Engineer: The binder covers an exposed strand of secondary thiamine-phosphate synthase enzyme, plus nearby loops and helices.

The target sequence: MKSFTVKSTQREQFLDITHEVQRIVDESNTKEGLCVAFVPHTTAGIIINEGADLSVRSDILSKLSRLVPSNENYSHLEGNADAHIKSAIIGSSVAIPISEGRLTLGTWQKVFLCEFDGPRVRSVIVQVIGK

The starting minibinder: MKKVLDVVIYLKKPEEVTEKMLDDFAEDLKKIGFDEYSAMIFNEDTGTLSFTLDEYGENNPDTEEIYAVARKFFDNAEAR

In silico complex, binder last:
Amino acid sequence: MKSFTVKSTQREQFLDITHEVQRIVDESNTKEGLCVAFVPHTTAGIIINEGADLSVRSDILSKLSRLVPSNENYSHLEGNADAHIKSAIIGSSVAIPISEGRLTLGTWQKVFLCEFDGPRVRSVIVQVIGK
Amino acid sequence: MKKVLDVVIYLKKPEEVTEKMLDDFAEDLKKIGFDEYSAMIFNEDTGTLSFTLDEYGENNPDTEEIYAVARKFFDNAEAR
């Protein structure tokens, strides 16, 4: 099990971590198996989505903000209830098959750390399970 | 694929890196065009700072600019 940290610089950001996750898979010498990437934070998440068109990330963030407005009457006193809800919607892990030593990502797929309450230093945990 | 994605800096003393150092470093990187879509990743086990520059970013800094900023914060930083 390996980990790394990602530095977010804005309150909300999707940050491409694909190359570091793949590097951890490479270092494991696992040719066939499963990679789990996990974000151990209640105000951040992880998804797989398109990386080539920046408007996709912008549209996802914009839509999440309309779905979960920051200025609603939430019970959570810290003022970041929207970040908790967005984290719950997005989820905290992805599981990606490994074949021929590579993550089986499609041409357009990237692995994103999803920041909802930055700027912060966020941990990512990667577990590789070989066949 | 024409990505200059993996700018990797090897740190001689990764155990001395603090969150404040990473915060201050990120702030200075913004000044040279490190955009909000690019990731800065710290891996203490390998002693590396790595940067995934977005291949579609308009104003990505070059490697030497990143190293110049890094040398202000991390002693004996070495590029690969």
């Amino acid at each position: 099990m390996k980990s790394f940290t990602v530095k977010s610089t804005q309150r909300e950001q999707f940050l491409d971590i694909t190359h570091e996750v793949q590097r951890i898979v490479d270092e494991s010498n696992t040719k066939e198996g499963l990679c789990v990437a996990f974000v151990p934070h209640t105000t951040a998440g992880i998804i797989i989505n398109e990386g080539a068109d920046l408007s996709v990330r912008s549209d996802i963030l914009s839509k999440l903000s309309r779905l979960v407005p920051s200025n609603e009457n939430y019970s959570h006193l810290e003022g970041n209830a929207d970040a908790h809800i967005k984290s719950a919607i997005i989820g905290s892990s992805v599981a990606i098959p490994i074949s021929e030593g590579r993550l089986t990502l499609g041409t357009w797929q990237k692995v994103f750390l999803c920041e909802f309450d930055g700027p912060r230093v966020r941990s990512v945990i990667v577990q590789v399970i070989g066949k | 694929m024409k990505k200059v994605l993996d700018v990797v800096i090897y740190l001689k003393k990764p155990e001395e890196v603090t969150e404040k150092m990473l915060d201050d470093f990120a702030e200075d990187l913004k000044k040279i065009g490190f955009d909000e879509y690019s990731a800065m990743i710290f891996n203490e086990d390998t002693g590396t700072l790595s940067f995934t520059l977005d291949e579609y970013g308009e104003n990505n800094p070059d490697t030497e600019e990143i190293y110049a900023v890094a040398r202000k914060f991390f002693d004996n930083a070495e590029a690969r």

Analyst: All structures and outcomes here are computed, not measured.

Engineer: What about the binder substitutions S38W, A39V and N43I? S38 and A39 graze target L15, while N43 contacts target F4 and hydrogen-bonds to E20.

Analyst: This candidate underperforms badly in silico, with no reliable pose. Isoleucine cannot make that hydrogen bond, and the other enlargements may crowd the interface.

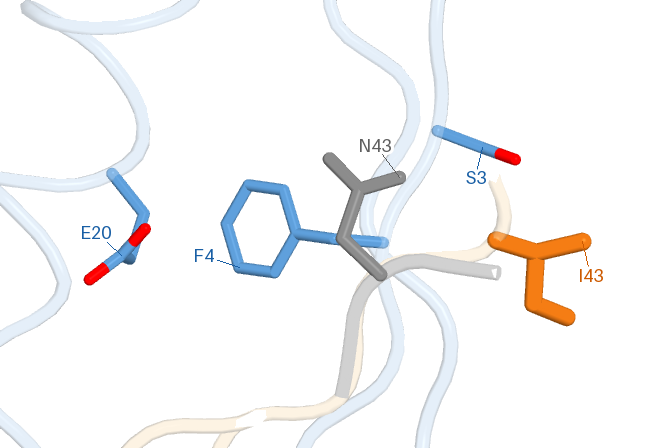
N43I beside target F4 and E20, with the old side chain gray, the new orange and target residues blue. Each close-up shows one of several predicted models, with close polar atoms joined by dashes; the discussion ignores those that don't recur across predictions.

Engineer: And E36D, Y37F and D54K? Binder E36 hydrogen-bonds to target Q10, Y37 lies against target L54 and R57, and D54 salt-bridges to R57.

Analyst: It comes out far behind in the prediction, without a dependable pose. Lysine may repel target R57.

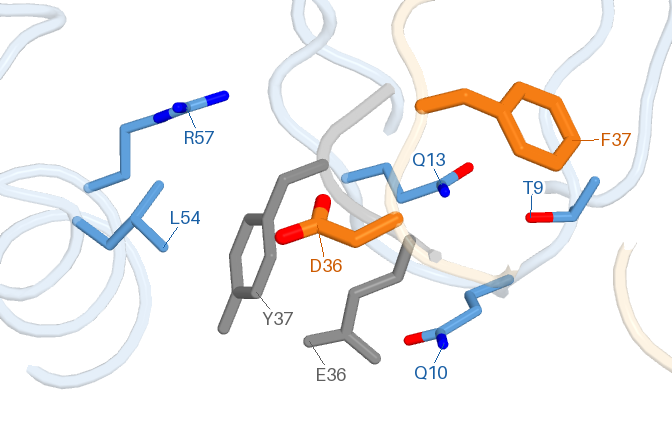
Y37F and E36D, overlaid on the earlier pose, near target Q10, L54 and R57.

Engineer: L5M, F42W and N43S? Binder L5 makes no lasting contact, F42 pairs backbones with target T5, and N43 meets target F4 and E20.

Analyst: It is less likely to bind, by the model. W42 keeps the pairing, but S43 trades both partners for target R23, a plausible cost.

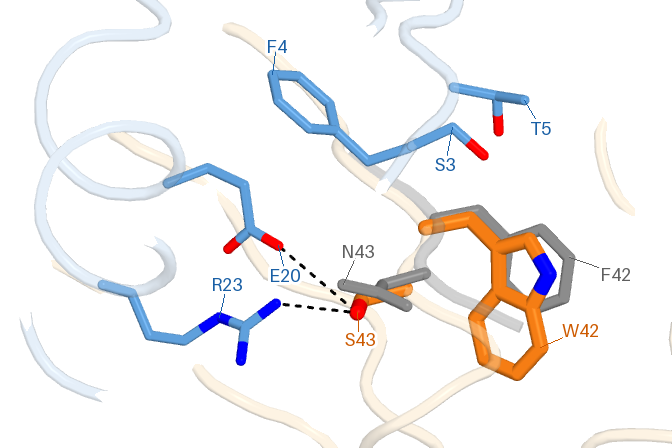
N43S and F42W near target F4, T5, E20 and R23.

Engineer: K3E and D6R? Binder K3 lies off the interface, and D6 brushes target H19.

Analyst: The prediction is about level, so the starting design remains the incumbent. R6 hydrogen-bonds to target H19, perhaps offset by lost contacts with target K7, T9 and Q10.

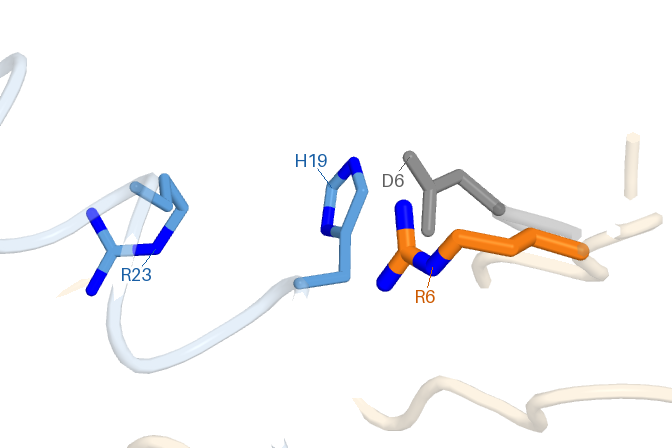
D6R near target H19 and R23.

Engineer: A39L and D54L? The binder's alanine skims target L15 and D16, and its aspartate pairs with target R57.

Analyst: Binding is far less likely, by the model, and no convincing pose emerges. Leucine may overfill position 39, and the salt bridge is sacrificed.

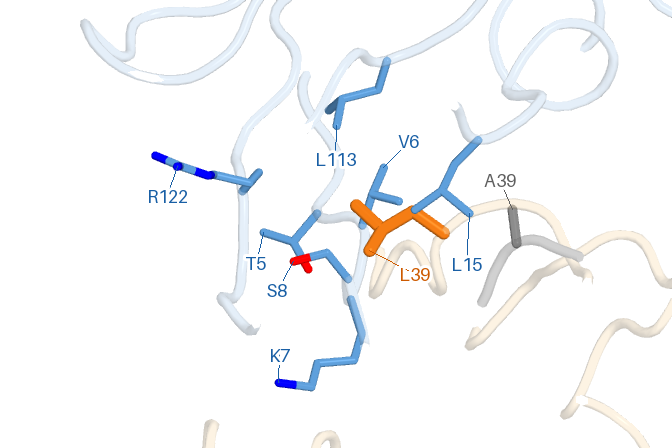
A39L, overlaid on the earlier pose, near target V6, K7 and L15.

Engineer: D6V, A39S and A77F? Binder D6 and A39 only graze target H19 and L15 respectively, and A77 has no steady partner.

Analyst: This outperforms in silico and becomes the incumbent. Binder V6 rests on target H19, while S39 touches target L15 and hydrogen-bonds to D16's backbone. Binder T48 gains target R23, though the R57 salt bridge disappears. A small hydroxyl probably suits position 39, but no substitution is isolated.

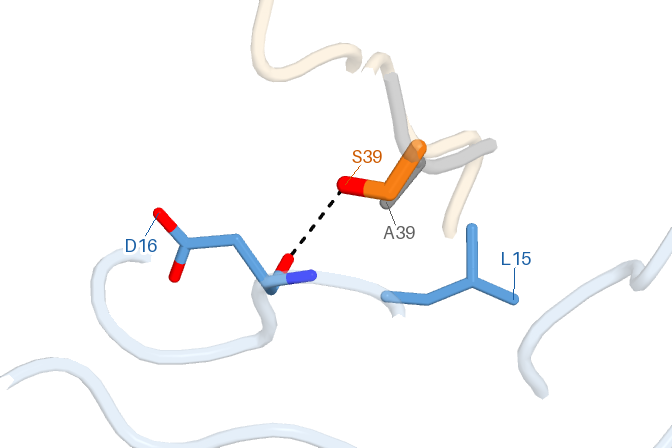
A39S beside target L15 and D16.

Engineer: E19D, Y37D and M40L? Binder E19 touches target V121, Y37 covers target L54 and R57, and M40 pairs with target K7.

Analyst: It comes out behind the incumbent in the prediction. Binder D19 and L40 keep their contacts, whereas D37 loses target R57, making the missing ring the likeliest cause.

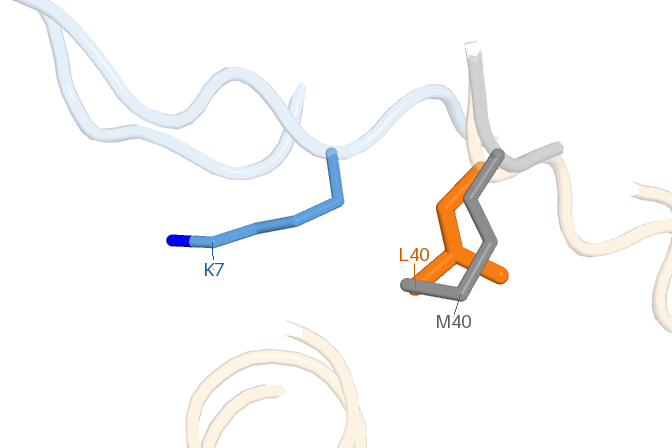
M40L beside target K7.

Engineer: T52V and D54Y, on the binder's third strand? T52 rests on target D16, and D54 now only brushes target L54.

Analyst: The candidate is more likely to bind, by the model, and takes over as incumbent. Binder V52 keeps its contact, while Y54 hydrogen-bonds to target D16 and lies against D16, G51, L54 and R57. Binder Y37 also gains a hydrogen bond to target S58. The new ring plausibly fills underused space, though valine may contribute.

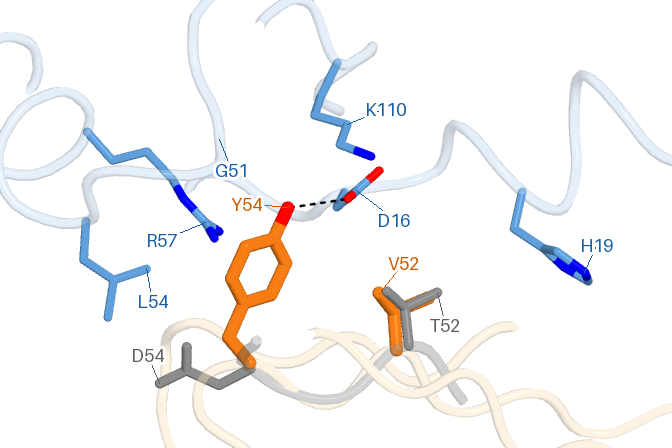
D54Y and T52V near target D16, G51, L54 and R57.

Engineer: V6I, T48V and Y54R? Binder V6 touches target H19, T48 hydrogen-bonds to target R23, and Y54 spans target D16 to R57.

Analyst: It falls far behind in the prediction. I6 keeps its contact, but V48 loses the hydrogen bond and R54 retains only target L54. Both losses probably matter.

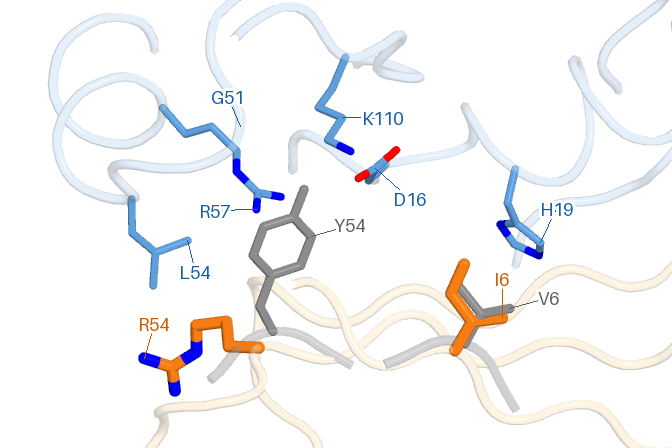
Y54R and V6I near target D16, H19, L54 and R57.

Engineer: Y37D and Y56Q? Binder Y37 engages target L54, R57 and S58, while Y56 has no stable contact.

Analyst: That underperforms in silico. Q56 reaches target L54, but D37 gives up the S58 hydrogen bond and the packing against R57. Opposite charge apparently cannot replace the ring's surface.

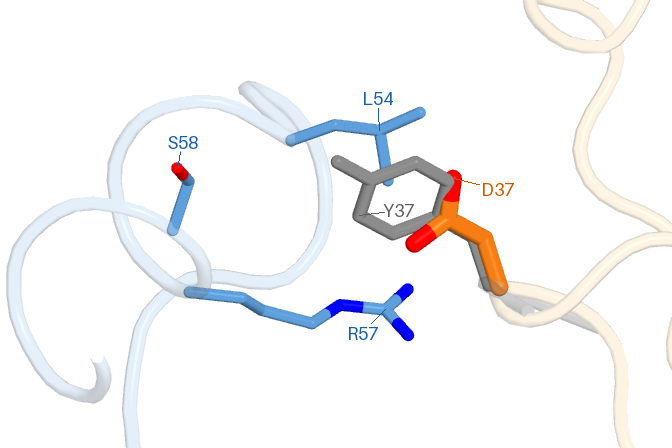
Y37D near target L54, R57 and S58.

Engineer: E36R and Y54R? Binder E36 contacts target Q10 and Q13, and Y54 bridges target D16 and R57.

Analyst: By the model, it is much less likely to bind. R36 keeps both partners. R54 reaches target A52's backbone but loses D16 and sits close to R57, suggesting charge repulsion on top of lost packing.

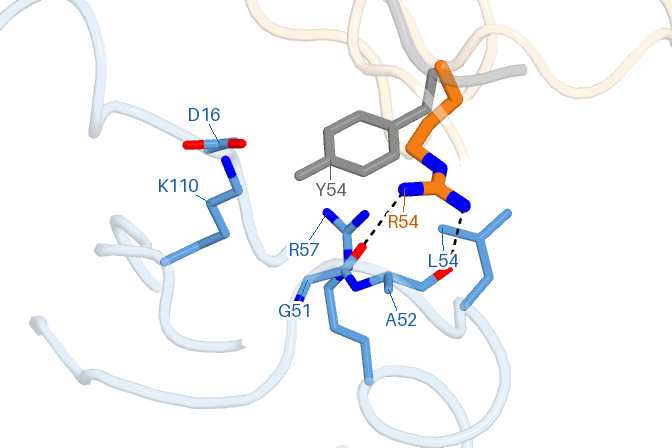
Y54R near target D16, A52, L54 and R57.

Engineer: E36L, V52A and Y54R? Binder E36 lies on target Q10, and V52 and Y54 share target D16.

Analyst: It underperforms heavily in silico, with no trustworthy pose. Every R54 candidate fares poorly, which implicates arginine, although it never appears alone.

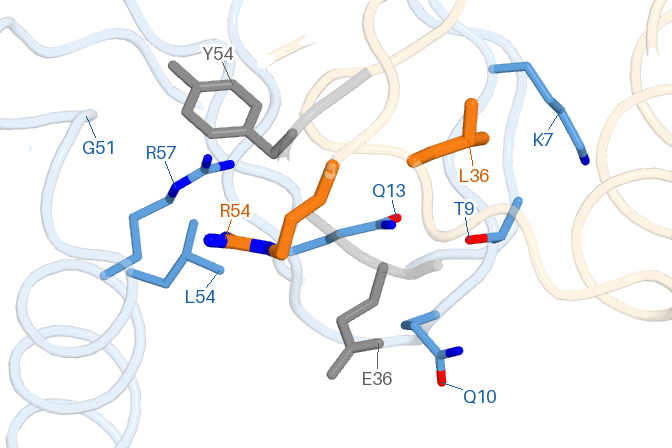
Y54R and E36L, overlaid on the earlier pose, near target Q10, L54 and R57.

Engineer: V6A and Y37I? Binder V6 sits against target H19, and Y37 against target L54, R57 and S58.

Analyst: The prediction puts it far behind, and the pose is uncertain. Both side chains shrink, probably leaving gaps, and isoleucine lacks tyrosine's hydroxyl.

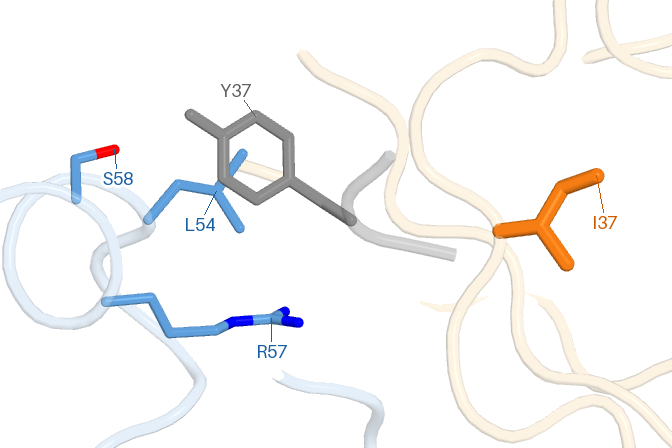
Y37I, overlaid on the earlier pose, near target L54, R57 and S58.

Engineer: M1G, K30I and M40L? Binder M1 is off the interface, K30 touches target T9, and M40 lies along target K7.

Analyst: It comes out ahead in the prediction and is the new incumbent. The contacts stay the same, so they do not explain the gain.

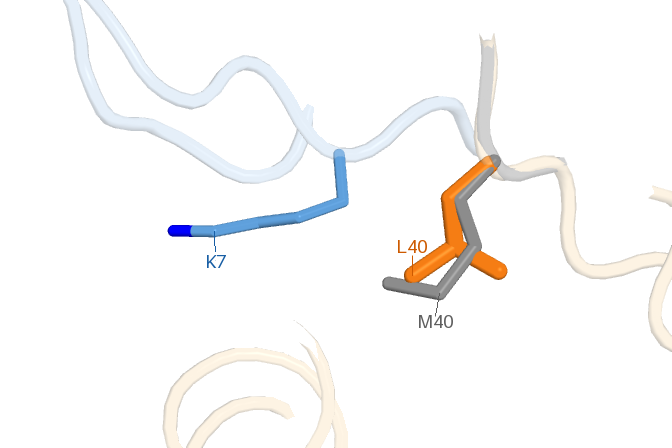
M40L alongside target K7.

Engineer: E19D and T46S? Binder E19 touches target V121, and T46 hydrogen-bonds to target R23.

Analyst: It roughly ties in silico, so the incumbent stays. Both contacts survive, suggesting these positions tolerate smaller side chains of similar chemistry.

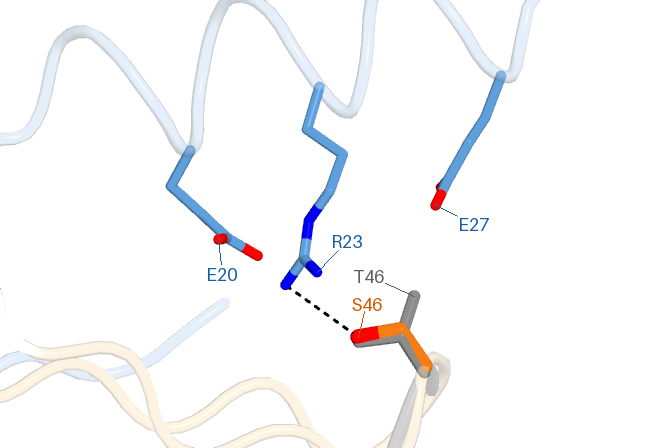
T46S near target E20, R23 and E27.

Engineer: I30M and L40A? Binder I30 rests on target T9, and L40 on target K7.

Analyst: This one is less likely to bind, by the model. M30 keeps its contact. A40 preserves the backbone pairing but seems too short to cover the hydrocarbon stem of target K7.

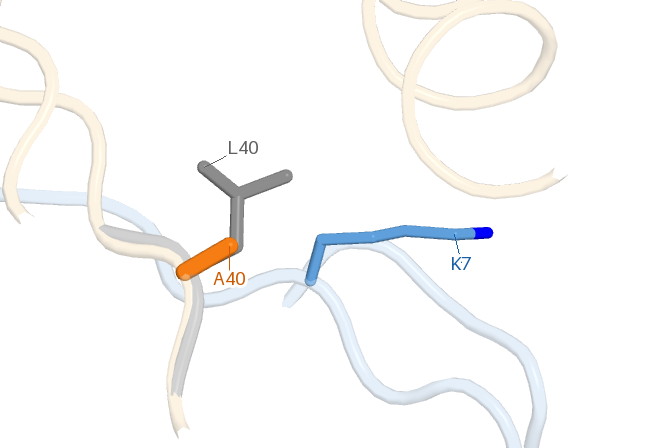
L40A beside target K7.

Engineer: Which design is best overall?

Analyst: The incumbent carrying M1G, D6V, K30I, A39S, M40L, T52V, D54Y and A77F. It far outperforms the start in silico, with a confidently predicted interface.

Its sequence: GKKVLVVVIYLKKPEEVTEKMLDDFAEDLIKIGFDEYSSLIFNEDTGTLSFVLYEYGENNPDTEEIYAVARKFFDNFEAR

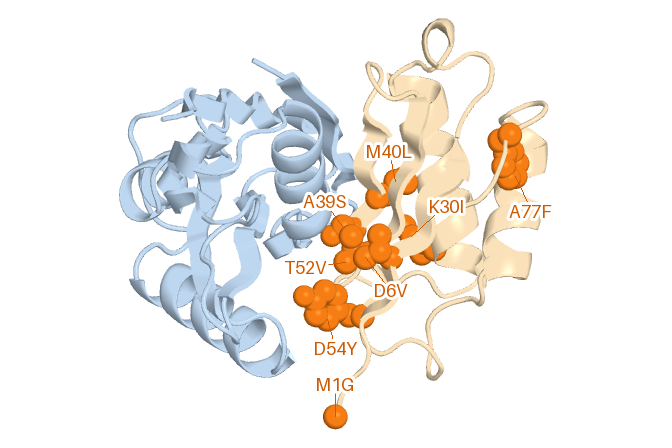
The final complex, target pale blue and binder pale orange, with side chains changed from the start as orange spheres.

Engineer: What does this target want from a binder?

Analyst: The predictions favor a strand whose positions 40 and 42 pair with target K7 and T5. Along it, they favor small, polar S39, leucine or methionine at 40, I41 against target F4, V6 and I17, and N43 bonding to target E20. Binder tyrosines at 37 and 54 cover target L54 and R57, with hydrogen bonds to S58 and D16. Binder V6 suits target H19, and hydroxyls at 46 and 48 suit target R23.

They disfavor positive charge at binder position 54, replacing either tyrosine, larger hydrophobic residues at 39, and alanine at 40. Since substitutions always come in groups, each preference remains an inference.